# Substitutions in a minibinder against an HI0074 family subunit

The target is a bacterial HI0074 family nucleotidyltransferase substrate-binding subunit.

Target sequence: MGKHLSRPAIVREGFVQRFEITFDLAWKTAKDFMEFEGLHIQPTPRTIIKEAFAANIITDGQAFIDMLEARNLMSYRYDEETFNVIFLKIKKDFYPALEKFRVKLGRKANEAGTFGKTFSIDRRNAETD

Starting binder sequence: MITNKEYFEEHPEELKGASDADVEEYKKILGITDEEFENRPIPPKPMRLQIFSAVLRHLLSEL

Here is the predicted structure of the unmutated complex.
Amino acid sequence: MGKHLSRPAIVREGFVQRFEITFDLAWKTAKDFMEFEGLHIQPTPRTIIKEAFAANIITDGQAFIDMLEARNLMSYRYDEETFNVIFLKIKKDFYPALEKFRVKLGRKANEAGTFGKTFSIDRRNAETD
Amino acid sequence: MITNKEYFEEHPEELKGASDADVEEYKKILGITDEEFENRPIPPKPMRLQIFSAVLRHLLSEL
């Protein structure tokens, strides 16, 4: 039951996929916010993470870089020991960093007014007719 | 209330930020159909932030 060390391979692959999607959405959302703020940044994960840290959108830049490396490692074959190490890092380090990011981006989006709604929605109406 | 379909018809550039795999996993995590996804009201935040928040909460349940 405890699952951390003896999970069947298919259960591990499902969890890995969900972590990868979660991490990818995180840095892509940071990209969306920075583009909303008027920045044009090369769209690689590493570049986006570095710029999001410099812009104070990501507080724990090292955790995000480590997540990128873990995500990349898990896209290849890996043994159970490697998965267990990464799983513990997700629980201890990566998930808390993602949660802090979620909270901070939500606050910044609220402070920037209507990120992703009023500004984007109203632009064409203001120009036309 | 604006639906996801209506929102993305007015903001097509925001679809570029989510891959088909991202969207499929989101639907799977929430247990919703394609129709439910297309008709879900758009929150004040961008759709990708909403998806991220949902999948992050789900990930916690697996830890």

All structures and binding effects here are computed predictions, not experimental findings.

## 1. G17E/L59Q/L60Y

What is your call on G17E/L59Q/L60Y: keep, cut, or indifferent? Cut; predicted binding worsens, and the starting design remains the template, the best design so far.

In the template, binder L59 on helix 4 rests against target F15, F19 and T22, while binder L60 meets target Y95. The binder's loop residue G17 only grazes target K28. The variant cannot be placed reliably on the target. Polar glutamine may suit that aromatic patch poorly, but its effect is not isolated.

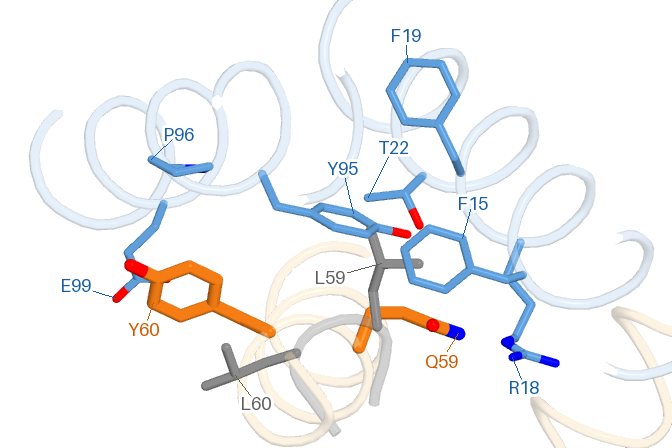
L59Q/L60Y near target F15, F19, T22 and Y95, with old side chains gray, new ones orange and target residues blue. In every panel, a dashed line is a polar contact in that particular model; a bond that most other predictions lack is treated as absent in the text.

## 2. K45F/L49Y/L60K

Verdict on K45F/L49Y/L60K? Beneficial in the prediction, and this variant becomes the template.

On helix 4, binder K45 has no lasting contact, whereas F45 nestles among target T29, D32, F33, L105, A109, T114 and F115. Binder Y49 keeps the leucine's contacts with target T29 and L105, adds R102, G106 and F115, and hydrogen-bonds to the R102 backbone. Binder K60 still meets target Y95. The binder shifts, and its E25 leaves target R18 and I21. The rings plausibly help by covering nonpolar surface, though neither earns separate credit.

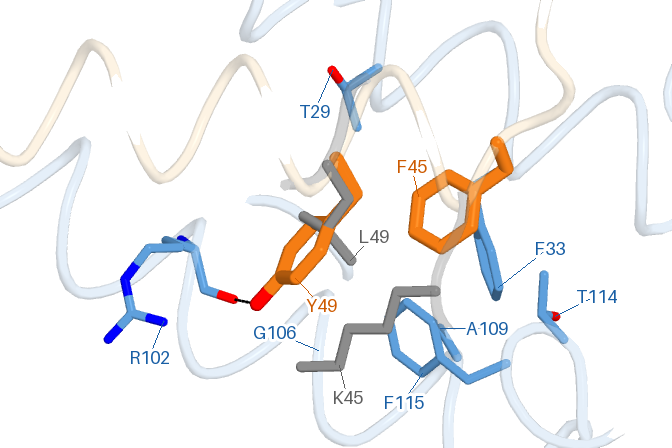
K45F/L49Y among target T29, F33, R102, A109 and F115.

## 3. Q50E/E62D/L63R

Is Q50E/E62D/L63R a help, a hindrance, or neither for binding? A large predicted hindrance, so the template stands.

Binder Q50 has no stable partner, but E62 forms a salt bridge with target R18. The binder's terminal L63 lies among target F15, F87, I90, K91 and Y95. The variant has no trustworthy bound structure. Arginine may bring charge into a greasy pocket, and the shorter aspartate may reach its partner less easily.

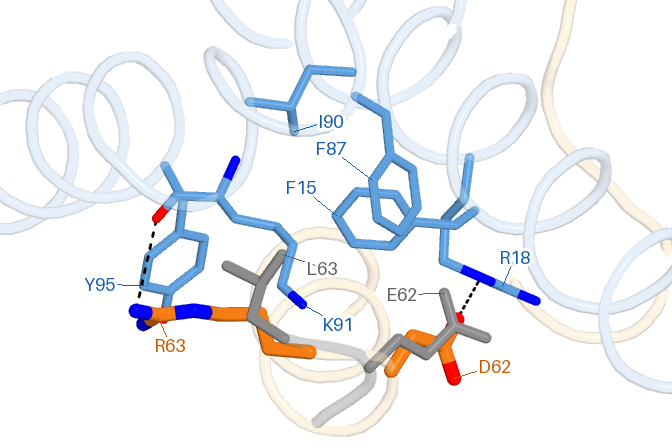
E62D/L63R beside target F15, R18, F87, I90 and Y95.

## 4. F45Y/Y49V/V55N

Keep, cut, or indifferent for F45Y/Y49V/V55N? Cut; modelled binding weakens.

Binder Y45 touches only target F33, F36 and A109. Binder V49 retains just target L105 and cannot make the tyrosine's hydrogen bond. Farther along helix 4, N55 keeps the valine's contacts with target T22 and L25 and gains a hydrogen bond to target R18, which apparently fails to offset the lost packing.

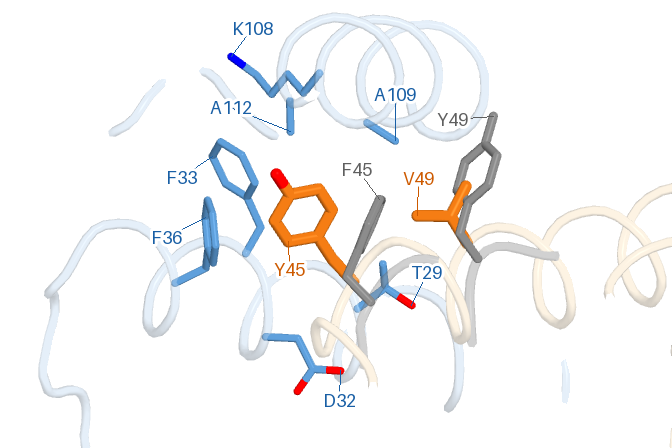
F45Y/Y49V near target T29, F33, F36 and A109.

## 5. Y49F/K60P/E62L

Your verdict on Y49F/K60P/E62L? Detrimental to predicted binding, so the template is unchanged.

Binder F49 keeps the tyrosine's packing but lacks the hydroxyl that bonds to target R102. Binder L62 gives up the salt bridge to target R18. Binder P60 still touches target Y95, but proline tends to distort helices. That could explain why the binder moves and its nearby L59 and L63 lose contacts, although the substitutions are not separated here.

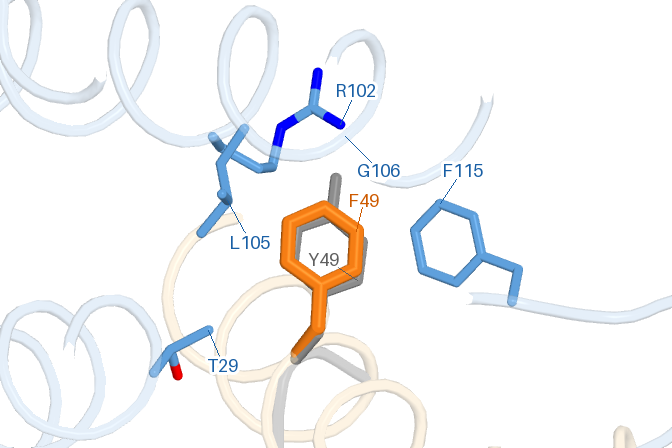
Y49F against target T29, R102, L105, G106 and F115.

## 6. F45H/S53D/L56M

Would F45H/S53D/L56M help binding, hinder it, or do neither? It is predicted to hinder severely and is discarded.

In the template, binder F45 occupies a mostly nonpolar patch, S53 touches target R102, and binder L56 fits among target T22, Y95, L98 and R102. No dependable placement emerges for the variant. A more polar ring and a more flexible methionine might loosen the helix 4 packing, but aspartate, a poor helix former, could also contribute.

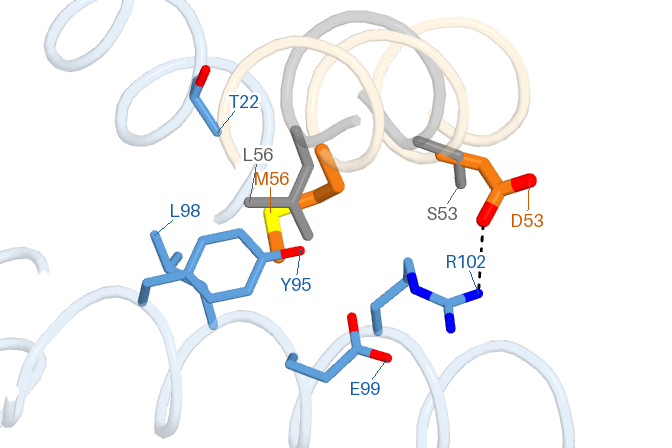
S53D/L56M near target T22, Y95, L98 and R102.

## 7. Y49N

Make a call on Y49N: keep, cut, or indifferent? Cut; computed binding worsens.

Binder N49 reaches only target T29, losing R102, L105, G106 and F115 along with the hydrogen bond. The binder also shifts. This lone substitution shows that the tyrosine matters, probably because its ring both covers the surface and carries a hydroxyl out to the target backbone.

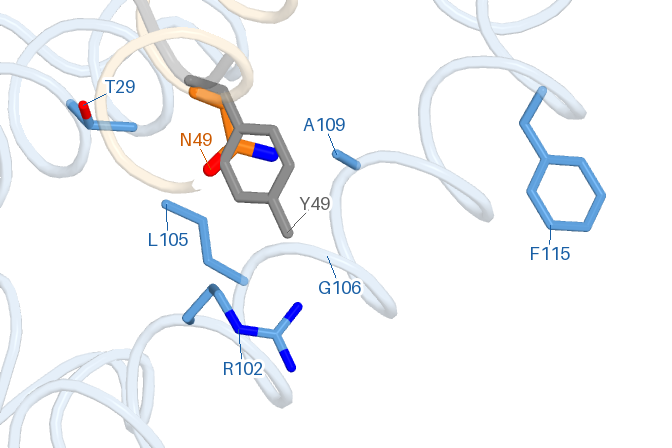
Y49N with target T29, R102, L105 and G106.

## 8. K28R/I29E/P46I

Verdict on K28R/I29E/P46I? Beneficial for predicted binding, and all three enter the template.

On binder helix 2, position 28 has no lasting contact before or after, and I29E removes only a faint brush with target D122. On helix 4, P46I trades target F115 for A109. As the binder resettles, its P43 and F45 gain target F36, and F45 also picks up target A112 while leaving T29, T114 and F115. The new seating may explain the gain, but no single substitution can claim it.

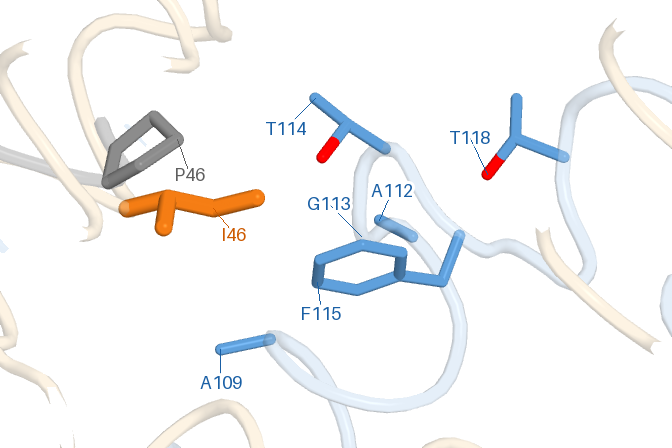
P46I near target A109, A112, T114 and F115.

## 9. E62L

Is E62L a help, a hindrance, or neither? Neither, really; predicted binding is about the same, and the template keeps E62.

Binder L62 still lies against target F15 and R18. It loses the salt bridge to R18 and gains a backbone hydrogen bond with target H4. The bridge therefore seems dispensable or compensated, which hints that the setback in variant 5 comes from Y49F, K60P or both.

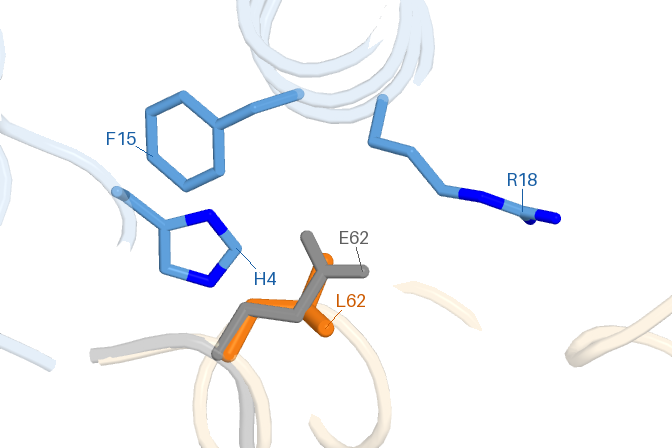
E62L beside target H4, F15 and R18.

## 10. K60A

Your call on K60A: keep, cut, or indifferent? Indifferent; modelled binding is flat, and K60 stays.

Both lysine and alanine at this helix 4 position touch target Y95. The contact seems to need neither a long side chain nor a positive charge.

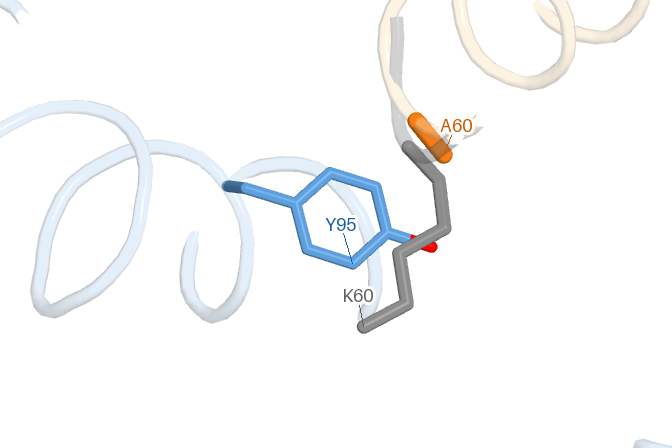
K60A next to target Y95.

## 11. I42P/R48L/H58R

What is the verdict on I42P/R48L/H58R? Detrimental in the model, so none is carried forward.

Binder R48 lies along target L25, K28 and T29 and forms a salt bridge with D32, though it is also close to the like-charged K31. Leucine keeps only K28 and T29. Binder R58 touches target R18 as histidine does, but brings positive charges together. Binder loop position 42 has no steady partner either way. The binder shifts, and the lost bridge and new repulsion are both plausible costs.

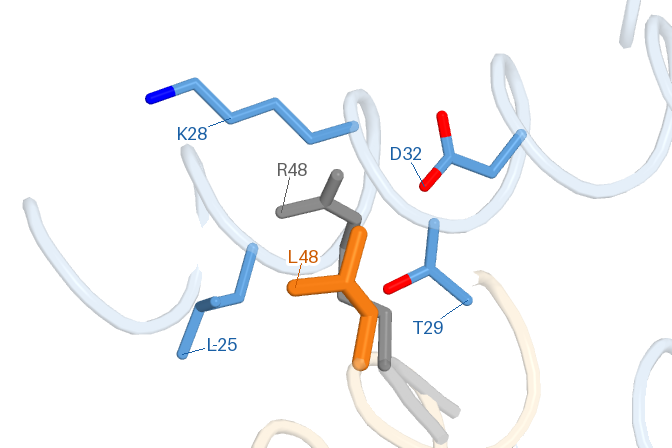
R48L near target L25, K28, T29 and D32.

## 12. F37W

Does F37W help binding, hinder it, or do neither? Neither, by prediction, and the template retains F37.

Neither ring at this position on binder helix 3 makes a lasting contact with the target, so the added bulk presumably has nothing to grip.

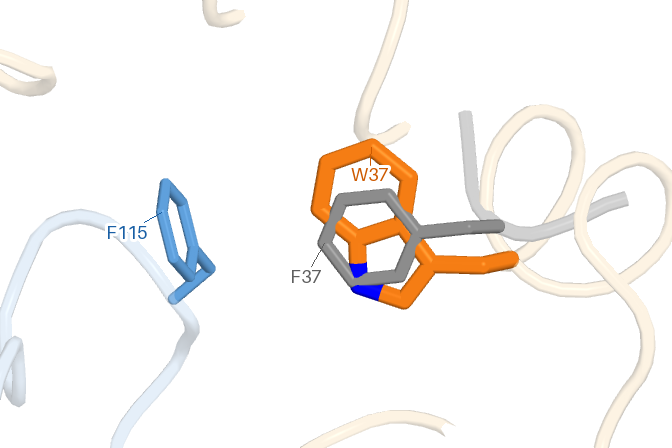
F37W near target F115, with the old binder overlaid on the new pose.

## 13. F8H/L15M/E29Q

Keep, cut, or indifferent for F8H/L15M/E29Q? Indifferent; expected binding hardly moves, and the template stands.

These binder positions lie in helix 1, a loop and helix 2, and none engages the target consistently before or after. Binder E14 gains a contact with target L25, without evident benefit.

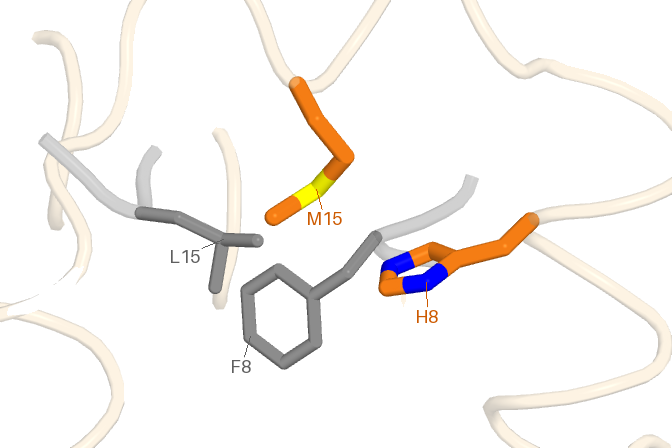
F8H/L15M with the old binder overlaid on the new pose and no target residue near enough to draw.

## 14. D22E/R40K/I51V

Verdict on D22E/R40K/I51V? Beneficial for computed binding, making this the new template.

Binder positions 22, in helix 2, and 40, in a loop, have no stable partners in either form. On helix 4, the smaller V51 preserves the contact with target L25. The binder repositions so that its E14 meets target I21 and L25, but its K16 nears the like-charged target R18, and its P43, F45 and I46 shed some packing. These mixed changes do not clearly explain the gain.

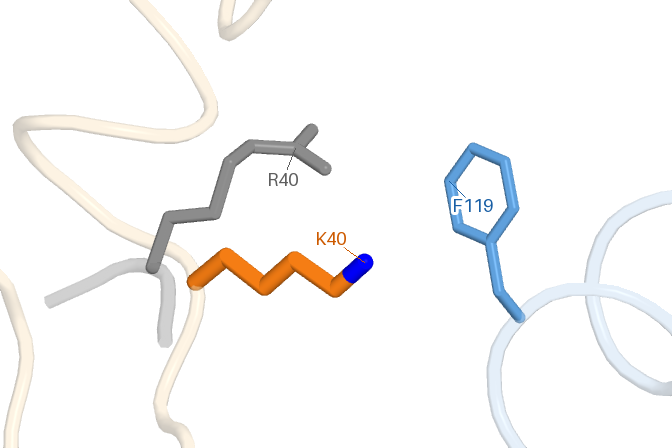
R40K near target F119, with the old binder overlaid on the new pose.

## 15. K16E/L56Y/H58W

Could you judge K16E/L56Y/H58W: a help, a hindrance, or neither? A major hindrance to predicted binding, so it is dropped.

K16E removes the binder loop's charge conflict with target R18, while H58W loses a hydrogen bond to that arginine. Binder Y56 gains a hydrogen bond to target E99 but loses the leucine's contact with target Y95. The binder shifts, and its S53 parts from target R102. Tyrosine may be too bulky for this site, though it is not tested alone.

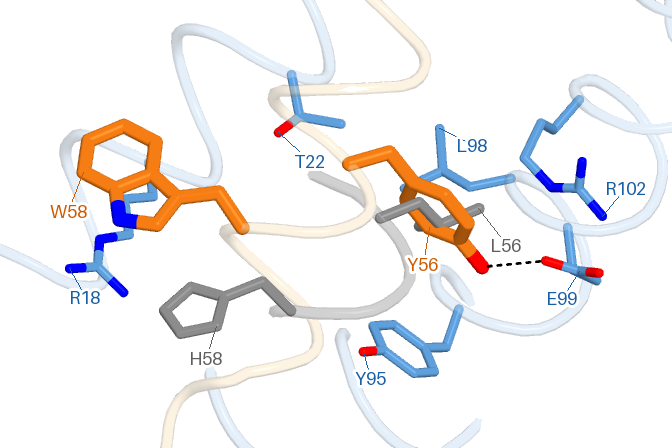
L56Y/H58W among target R18, T22, Y95, E99 and R102.

## 16. A54V

Give a call on A54V: keep, cut, or indifferent? Keep; predicted binding improves, and V54 joins the template.

Neither residue at this helix 4 position touches the target steadily, and binder H58 loses its packing and hydrogen bond with target R18. The gain belongs to A54V, but the contacts do not explain it.

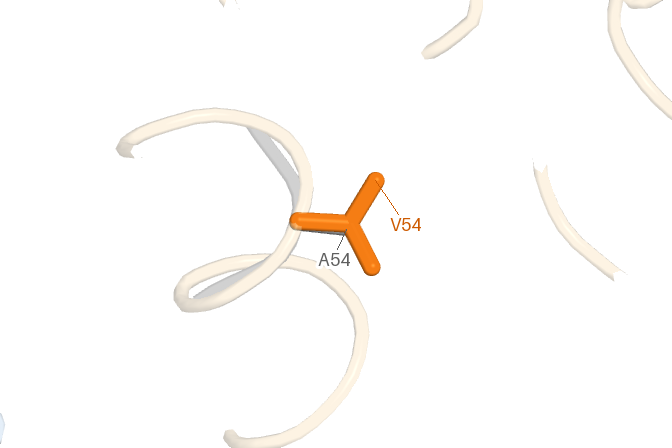
A54V, with no target residue near enough to draw.

## 17. F45K/Y49L/V54A

Your verdict on F45K/Y49L/V54A? Strongly detrimental in the prediction, and the template holds.

All three positions revert to their starting residues. Binder K45 keeps target D32 and F36 but loses T29, F33, L105 and A109. Binder L49 loses target R102, G106 and the hydrogen bond, while A54 still has no steady partner. Removing the rings probably costs much, although undoing A54V may contribute.

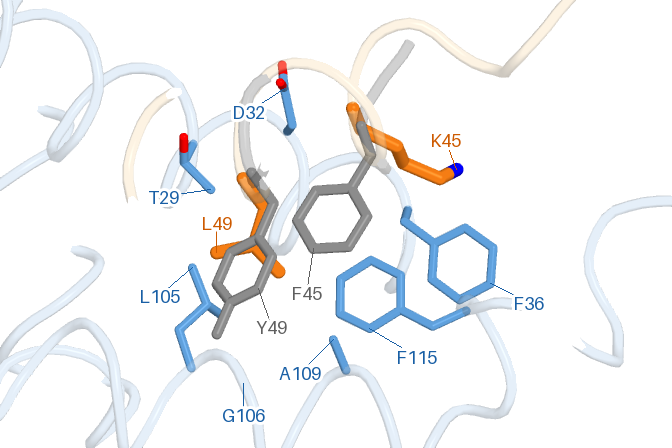
F45K/Y49L near target T29, D32, F36, L105 and A109.

## The best design and what the target favors

The best design is variant 16: MITNKEYFEEHPEELKGASDAEVEEYKRELGITDEEFENKPIPPFIMRYQVFSVVLRHLKSEL

It carries D22E/K28R/I29E/R40K/K45F/P46I/L49Y/I51V/A54V/L60K. It is predicted to bind far better than the start, and its interface is modelled with confidence.

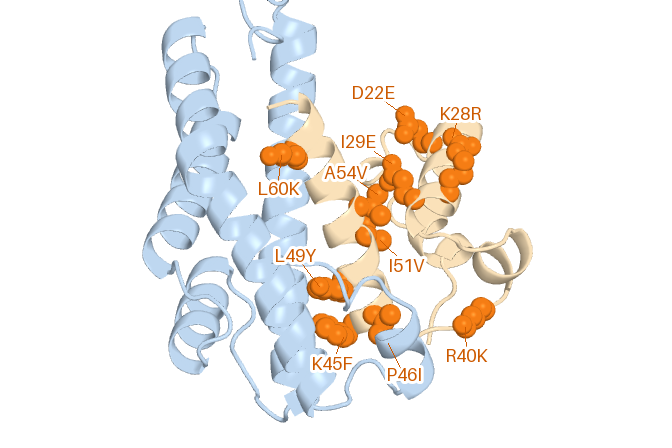
The final complex, with the target pale blue, the binder pale orange and side chains that differ from the start as orange spheres.

The predictions favor a binder that lays the nonpolar face of helix 4 along the target's helices. At one end, they favor phenylalanine at binder position 45, against target F33, F36, L105 and A109, and tyrosine at 49, bonded to the backbone of target R102. Only the tyrosine is tested in isolation. Nearby, binder R48 pairs with target D32.

In the middle, binder V51, F52, V55 and L56 cover the surface around target T22, L25 and L98, though F52 is never varied. At the far end, binder L59 and L63 fill the aromatic region around target F15, F19, F87 and Y95. Binder position 60 tolerates alanine, 62 tolerates leucine, and 54 prefers valine to alanine for unclear reasons.

The predictions argue against a short polar side chain at binder position 49. Less certainly, since the evidence comes from combined substitutions, they disfavor polar or charged residues at 45, 55, 59 and 63, replacing R48 or L56, proline at 60, and arginine at 58 beside target R18.